The target was a zinc-binding protein.

Target sequence: MTTRSNLPLVYSCSGCSSAAQLANHLALRLDRAGLAEMSCIAGIGGDVPALVATARKAARAGRPVLAIDGCALACARACLHQRGLAPTEHVQLAEDGVRKSYHADFDPAQADRLYDRLAHRIAQLGPVSPEPSSVPGAPTRRTAPG

Starting antibody Fv, numbered sequentially along each chain: VH: QVQLQESGPGLVKPSETLSLTCTVSGFSVSKAFWHWVRQAPGKGLEWLGVIIRKGRTNYNTPFTSRLTISVDTSKNQFSLKLSSVTAADTAVYYCALSEPERGWHWGQGTLVTVSS VL: EIVLTQSPDFQSVTPKEKVTITCRASQSVLSSLHWYQQKPDQSPKLLIKHASELASGIPSRFSGSGSGTDFTLTINSLEAEDAATYYCQQRYKLQTTFGQGTKLEIK

Structure prediction before any mutation:
Amino acid sequence: MTTRSNLPLVYSCSGCSSAAQLANHLALRLDRAGLAEMSCIAGIGGDVPALVATARKAARAGRPVLAIDGCALACARACLHQRGLAPTEHVQLAEDGVRKSYHADFDPAQADRLYDRLAHRIAQLGPVSPEPSSVPGAPTRRTAPG
Amino acid sequence: QVQLQESGPGLVKPSETLSLTCTVSGFSVSKAFWHWVRQAPGKGLEWLGVIIRKGRTNYNTPFTSRLTISVDTSKNQFSLKLSSVTAADTAVYYCALSEPERGWHWGQGTLVTVSS
Amino acid sequence: EIVLTQSPDFQSVTPKEKVTITCRASQSVLSSLHWYQQKPDQSPKLLIKHASELASGIPSRFSGSGSGTDFTLTINSLEAEDAATYYCQQRYKLQTTFGQGTKLEIK
């Protein structure tokens, strides 16, 4: 049985463009399907302690992090980089044929096809179960299972 | 070219465990969602469950207490076990993969009869 | 759980006629609805993906439409080889479901 903390984290960019709205839609669907846990990119960008701590804890634990950006500006990735973090996987929707339009909604059929691709991709990332180190010569080899 | 082939006993006694294996060629079992679907004679398609990767499965509600789906990446296979079978479990069993942007790719199906 | 209800259950049709089969979902599946054809003793064959996209190698007489909860499969000029059972499938949720099937027979 997998808990939400064992799922990959997902972040999306935000904004009014069709590409940004699609990025958010994809992240939400992954969360609602139980394939990822969506967290707040605004908290990362605004340096909100609890939300940054979530991302830092994920990095230390080897928990996969997916960032979905609607365009080449890569705002979600940039927010993570500002906190010294990098996503495990980065998706830029423009590279997947998504065209940026202001004041317009995304194409639902394109969204469904992209979601299907992302769901399979993120499932490959899976939860990480760190094993205790067995490095020769370490002062003590007693470690908690991870 | 992806090929899926179901294998296992065609006859299972009531109360025993139905066990099937799907052997995959032309694609890695570690890279897709792997489904089992069955079809009772003259009836429609019934989804049983999916394995996404080792340790991550989702089962159709009626089967949660009896069904186990597992994967063996070293043999490029995934398996179905359905415990405590009755005549109602007589069906053609299909394995299938789902991959991005394509439809499911299905095995040929194998009939399993539950009878004394 | 998302229930898919097809209509009709059975239809006897004349070649060259237009055939329409519907699939209604108990809740929105956006465009994540797919159509399959199954002939006796065969595995299902994909016809339409994502509500309206024709699968590779499928004749253009097949088309699909709809979004949300109401979907339609259309065969514009029925051929004798189209006698089969047709199923809709939603893949909006990880727990996928199928419609009960629509059997088409040739008069």

All structures and effects on binding described here came from computation, and none was measured.

The first candidate carried heavy-chain F33I, in CDR-H1, and its modelled interaction was weaker than that of the starting design, which remained the incumbent. The phenylalanine had rested against Ala119, His120 and Ala123 on a target helix. The isoleucine variant could not be placed reliably, perhaps because a smaller, branched side chain could not cover the same surface as a flat ring.

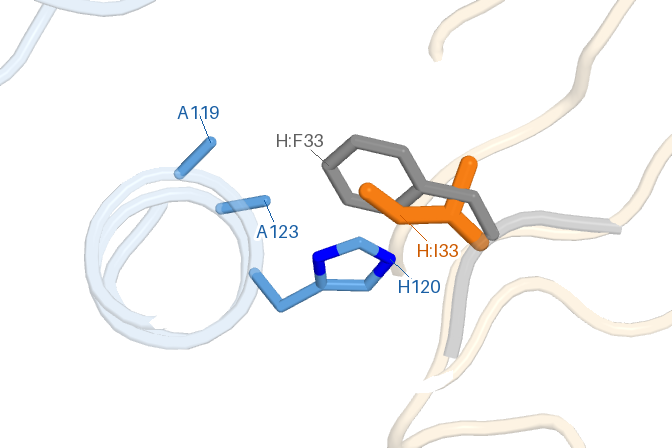
Heavy-chain F33I is overlaid on the earlier pose, with the old side chain in gray, the new one in orange and target Ala119, His120 and Ala123 in blue. Only one of the repeated predictions is pictured each time, with dashes for its possible hydrogen bonds; only those that persist from model to model count as bonds in the text.

Heavy-chain R56G/E99T, spanning CDR-H2 and CDR-H3, weakened the modelled interaction. Heavy-chain Arg56 had formed a hydrogen bond to the backbone of target Gly34, whereas heavy-chain Glu99 had only grazed target Asp116 and His120. No dependable binding geometry emerged. Loss of the arginine's bond may have contributed, but the effects of the two edits could not be separated.

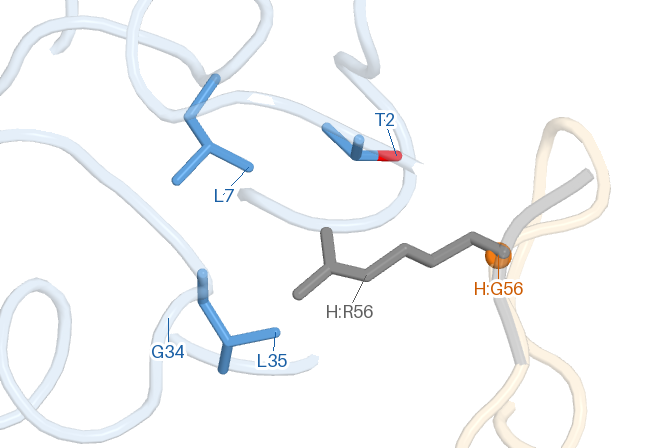
Heavy-chain R56G is overlaid on the earlier pose near target Thr2, Leu7, Gly34 and Leu35.

With heavy-chain F33L, the modelled interaction became weaker. The ring's packing against target Ala119, His120 and Ala123 gave way to an uncertain placement. Leucine is hydrophobic and lacks isoleucine's branch next to the backbone, so the two results suggested that the missing ring mattered more than the branching of its replacement.

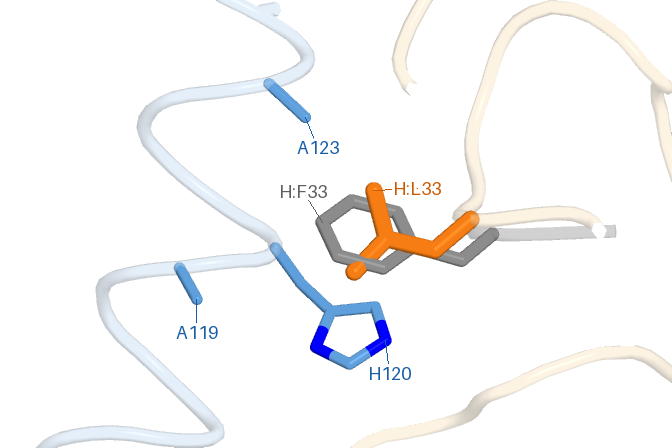
Heavy-chain F33L is shown with target Ala119, His120 and Ala123.

Heavy-chain E101Y, in CDR-H3, made the modelled interaction much weaker. The glutamate had formed a salt bridge with target Arg117 and, through its backbone, a hydrogen bond to target Asp116. The tyrosine variant had no well-defined position on the target. A bulky neutral ring probably suited this charged stretch of helix less well than a carboxylate did.

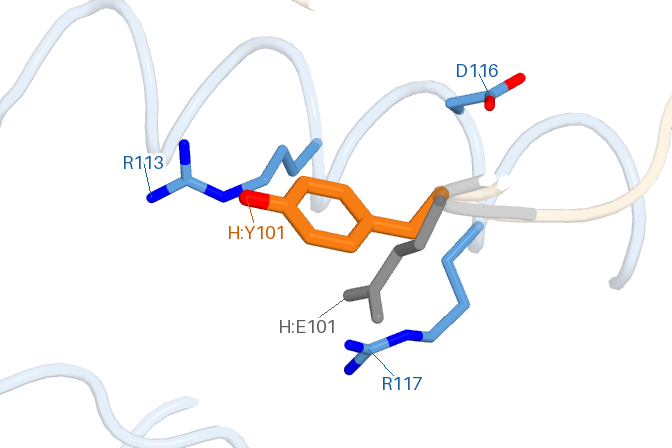
Heavy-chain E101Y is overlaid on the earlier pose beside target Arg113, Asp116 and Arg117.

The candidate with heavy-chain R53G, in CDR-H2, had a stronger modelled interaction and became the incumbent. The arginine had lain against target Gly126, while the glycine made no persistent contact. The gains appeared elsewhere: the backbone of heavy-chain Lys31 hydrogen-bonded to target Gln124, heavy-chain Phe33 reached target Leu35, and light-chain Ser32 packed against target Asp112. Removing a long side chain may have let the neighbouring loops settle closer to the target.

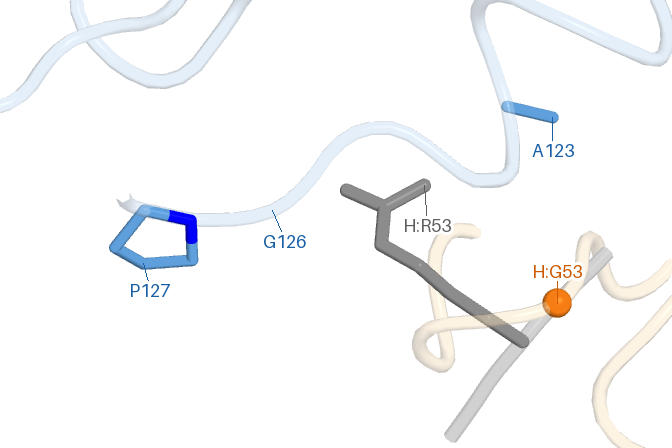
Heavy-chain R53G is shown with target Ala123, Gly126 and Pro127.

Heavy-chain K31R, in CDR-H1, left the modelled interaction essentially unchanged and was not retained. The lysine's backbone hydrogen bond to target Gln124 was replaced by packing against the same residue, and light-chain Leu94 gained contact with target Ala33. The exchange of one long, positive side chain for another apparently traded contacts of similar value.

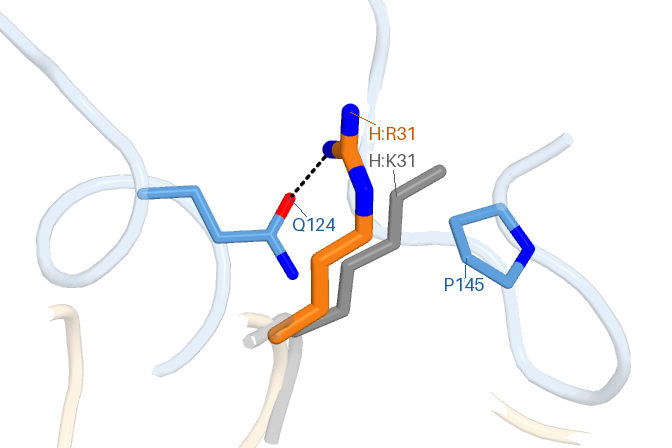
Heavy-chain K31R appears with target Gln124 and Pro145, with the earlier binder overlaid on the new pose.

Light-chain S32T, in CDR-L1, produced a far weaker modelled interaction. The serine had packed against target Asp112 and hydrogen-bonded to it through its own backbone, but the threonine variant could not be positioned with confidence. Since threonine keeps the hydroxyl and adds only a methyl group, the result suggested that there was little room at this site.

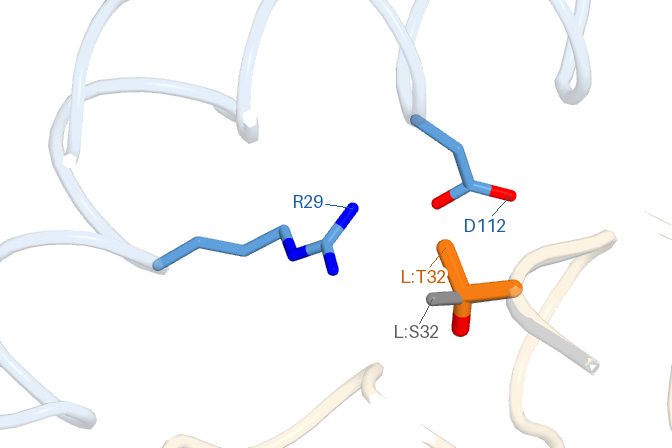
Light-chain S32T is overlaid on the earlier pose beside target Arg29 and Asp112.

Heavy-chain F33L was tested again, now in the incumbent carrying heavy-chain R53G, and the modelled interaction weakened. Whereas phenylalanine had spanned target Leu35, Ala119, His120 and Ala123, leucine kept only the histidine contact. This supported the inference that the broad ring was needed to cover the largely nonpolar patch between the target's loop and helix.

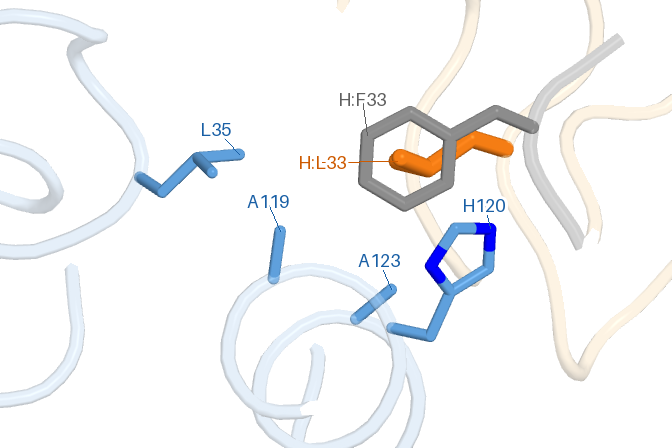
Heavy-chain F33L is shown with target Leu35, Ala119, His120 and Ala123.

Combining heavy-chain A32H in CDR-H1 with light-chain Y92K in CDR-L3 gave a weaker modelled interaction. The alanine had made no lasting contact, and the histidine only brushed target Gln124. The tyrosine had packed against target Arg29 and hydrogen-bonded to it through its backbone, whereas the lysine merely skimmed target Arg29 and Tyr115. The binder shifted, losing the backbone hydrogen bonds from heavy-chain Lys31 to target Gln124 and from heavy-chain Glu101 to target Asp116. Repulsion between the new lysine and the target arginine was plausible, although either edit could have caused the shift.

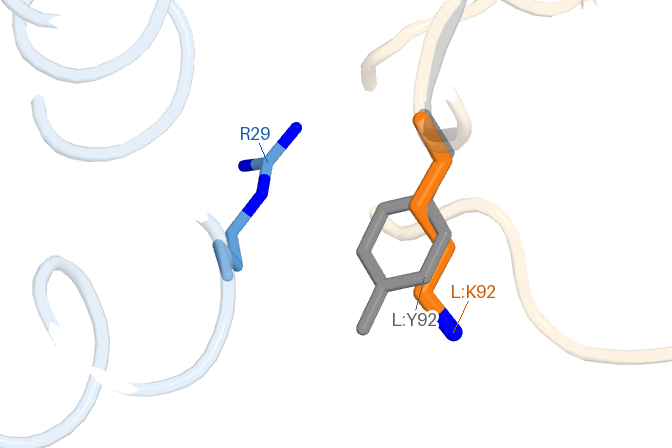
Light-chain Y92K appears with target Arg29, with the earlier binder overlaid on the new pose.

Heavy-chain R102H, in CDR-H3, made no appreciable difference to the modelled interaction, so the incumbent stood. The arginine had no stable partner on the target, and the histidine made only glancing contact with target Asp116. Packing was lost between heavy-chain Phe33 and target Leu35 and between heavy-chain Glu101 and target Arg117, apparently at little net cost.

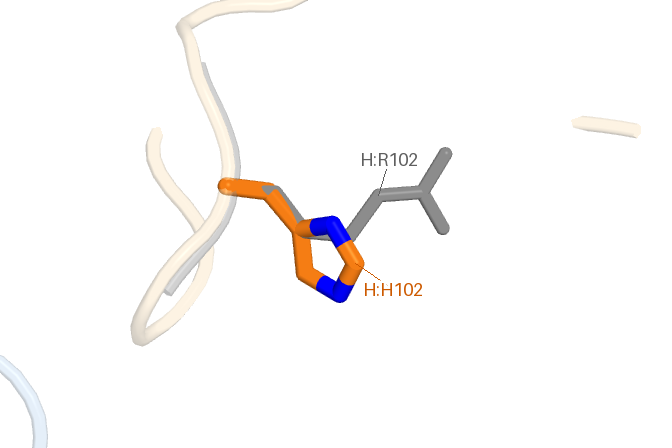
Heavy-chain R102H is shown with no target residue near enough to be drawn.

With light-chain Y92L, in CDR-L3, the modelled interaction grew stronger, and the edit was carried forward. Leucine kept the backbone hydrogen bond to target Arg29 but lacked the tyrosine's packing there. Light-chain Ser32 and His50 gained side-chain hydrogen bonds to target Asp112, and the backbone of light-chain Arg91 gained a bond to target Arg29. Meanwhile, heavy-chain Glu101 lost its hydrogen bond to target Asp116 and its packing and salt bridge with target Arg117. The smaller, uncharged side chain may have allowed the light chain to seat well enough to outweigh those losses.

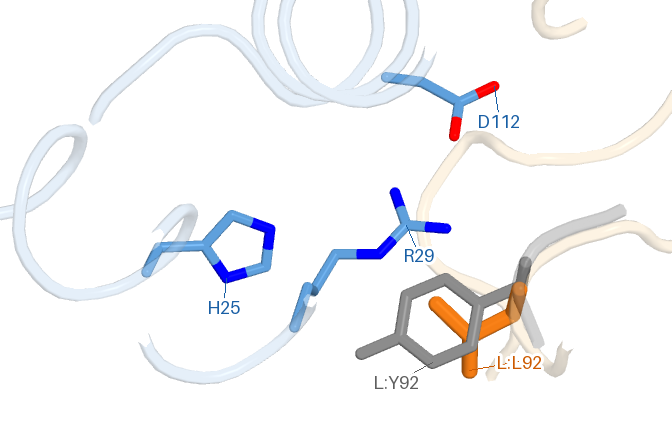
Light-chain Y92L is shown with target His25, Arg29 and Asp112.

Light-chain L30Y/S31A, in CDR-L1, strengthened the modelled interaction, and this candidate became the incumbent. The leucine had scarcely reached target His25 and Pro108, whereas the tyrosine packed against target His25 and Phe106. The alanine lay against target Pro108 and Ala109, as the serine had. An aromatic side chain meeting target rings offered a likely explanation, but alanine also suited its nonpolar neighbours, and neither edit was tested alone.

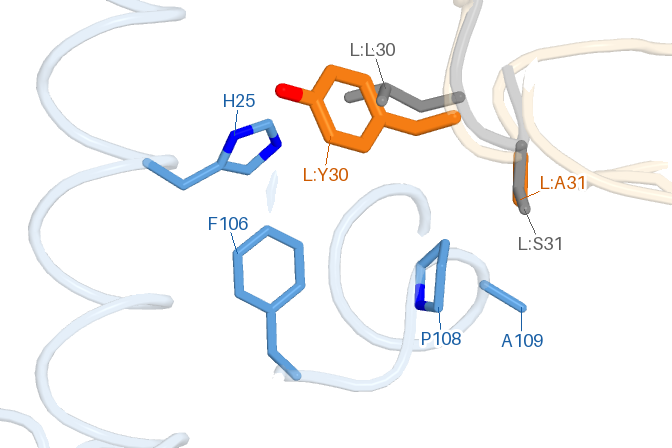
Light-chain L30Y/S31A is shown with target His25, Phe106, Pro108 and Ala109.

After light-chain L94I, in CDR-L3, the modelled interaction was about as strong as before, and the edit was not kept. Both side chains made only marginal contact with target Ala33. This position seemed too peripheral for the difference in shape between the two isomers to matter.

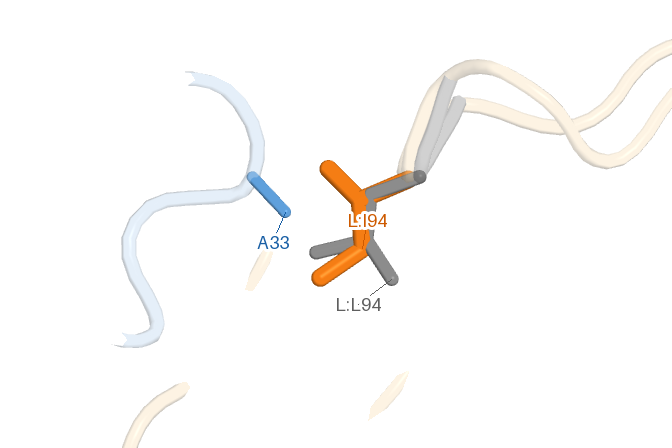
Light-chain L94I is shown with target Ala33.

The candidate carrying light-chain S32D had a much weaker modelled interaction. The serine had been hydrogen-bonded to target Asp112, and no reliable complex was obtained with aspartate. Replacing a hydrogen-bond donor with a larger, negative group probably removed that bond and set two carboxylates against each other.

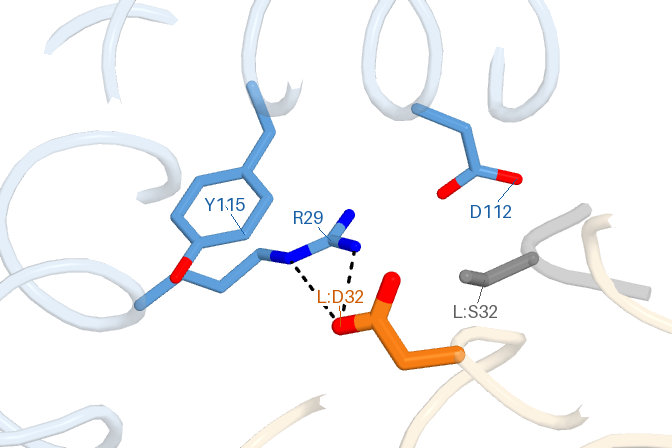
Light-chain S32D is shown with target Arg29, Asp112 and Tyr115.

Light-chain R91N, in CDR-L3, greatly weakened the modelled interaction. The arginine's backbone had hydrogen-bonded to target Arg29, whereas the asparagine only grazed target Asp116 in a shifted complex. Heavy-chain Phe33 lost contact with target Leu35 and Ala119, and light-chain Tyr30 exchanged target Phe106 for target Arg29. New packing of heavy-chain Ile52 on target Ala123 and of heavy-chain Glu101 on target Arg113 did not compensate. A backbone bond alone did not explain why the side chain mattered, although the arginine may have supported the shape of the binding loops.

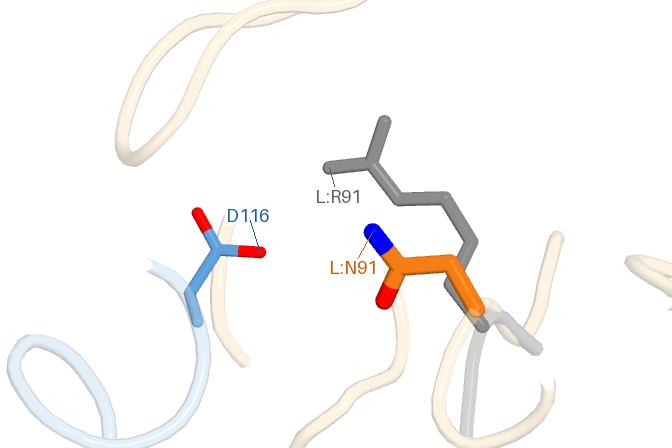
Light-chain R91N appears with target Asp116, with the earlier binder overlaid on the new pose.

For heavy-chain F33N/T57F, in CDR-H1 and CDR-H2, the modelled interaction was far weaker. The original ring's packing across target Leu35, Ala119, His120 and Ala123 dwindled to a faint contact between the asparagine and target His120, and the binder adopted a different pose. Heavy-chain position 57 made no consistent contact before or after. A small polar residue on a mostly nonpolar patch was the likelier cause, given the other replacements of heavy-chain Phe33, but an effect of the second edit could not be excluded.

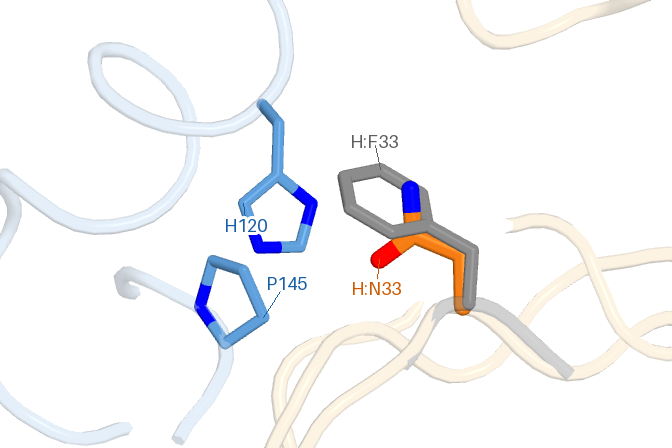
Heavy-chain F33N appears with target His120 and Pro145, with the earlier binder overlaid on the new pose.

Pairing heavy-chain R56I with light-chain S32K left the modelled interaction much weaker. In the incumbent, the arginine lay against target Leu7 and Pro127, and the serine hydrogen-bonded to target Asp112. The variant's placement was too uncertain to assign contacts. Lysine could in principle pair with the aspartate, but it may have been too large for the site, consistent with the threonine and aspartate results. Its effect could not be separated from that of the heavy-chain edit.

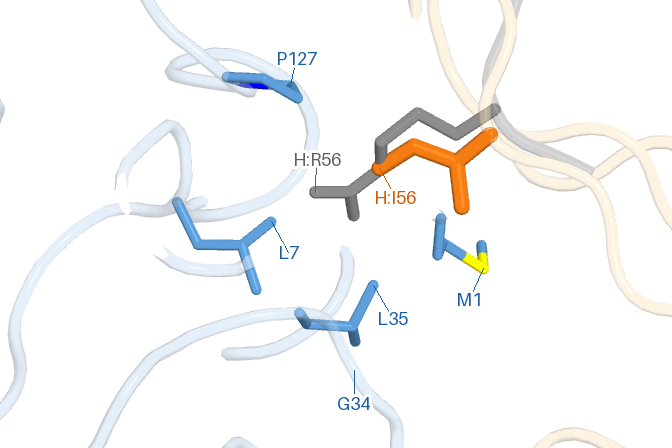
Heavy-chain R56I is overlaid on the earlier pose near target Met1, Leu7, Gly34, Leu35 and Pro127.

The best design overall combined heavy-chain R53G with light-chain L30Y/S31A/Y92L. Its modelled interaction was far stronger than that of the starting design, and its interface was predicted with moderate confidence.

Final sequences: VH: QVQLQESGPGLVKPSETLSLTCTVSGFSVSKAFWHWVRQAPGKGLEWLGVIIGKGRTNYNTPFTSRLTISVDTSKNQFSLKLSSVTAADTAVYYCALSEPERGWHWGQGTLVTVSS VL: EIVLTQSPDFQSVTPKEKVTITCRASQSVYASLHWYQQKPDQSPKLLIKHASELASGIPSRFSGSGSGTDFTLTINSLEAEDAATYYCQQRLKLQTTFGQGTKLEIK

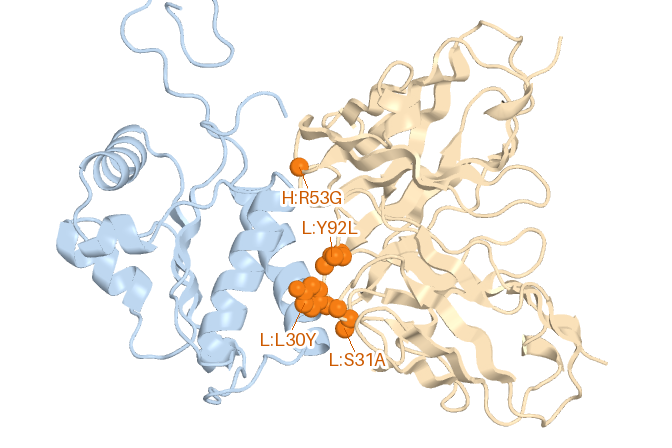
The whole final complex is shown with the target in pale blue, the binder in pale orange and the side chains that differ from the start as orange spheres.

On the heavy chain, the predictions favored a broad aromatic ring at position 33, where phenylalanine covered target Leu35, Ala119, His120 and Ala123, and glycine over arginine at position 53. The backbones of heavy-chain Lys31 and Ser98 hydrogen-bonded to target Gln124 and His120, respectively, and heavy-chain Pro100 packed along the same helix. Glutamate was preferred to tyrosine at heavy-chain position 101. Its salt bridge with target Arg117 was present in the final model, although it had lapsed in one improved candidate.

On the light chain, the predictions favored a small hydrogen-bond donor at position 32, where serine joined light-chain His50 in engaging target Asp112, beside a salt bridge from light-chain Glu53 to target Arg113. They also favored tyrosine and alanine together at light-chain positions 30 and 31, facing target His25, Phe106, Pro108 and Ala109. Arginine and leucine were preferred at light-chain positions 91 and 92, whose backbones bonded to target Arg29, with the leucine also packing against it in the final model.

The predictions argued against replacing heavy-chain Phe33 with an aliphatic or small polar residue, adding bulk or charge at light-chain position 32, and shortening light-chain Arg91 to asparagine. Replacing heavy-chain Arg56 or placing lysine at light-chain position 92 also appeared unfavorable, though these changes were seen only alongside other edits.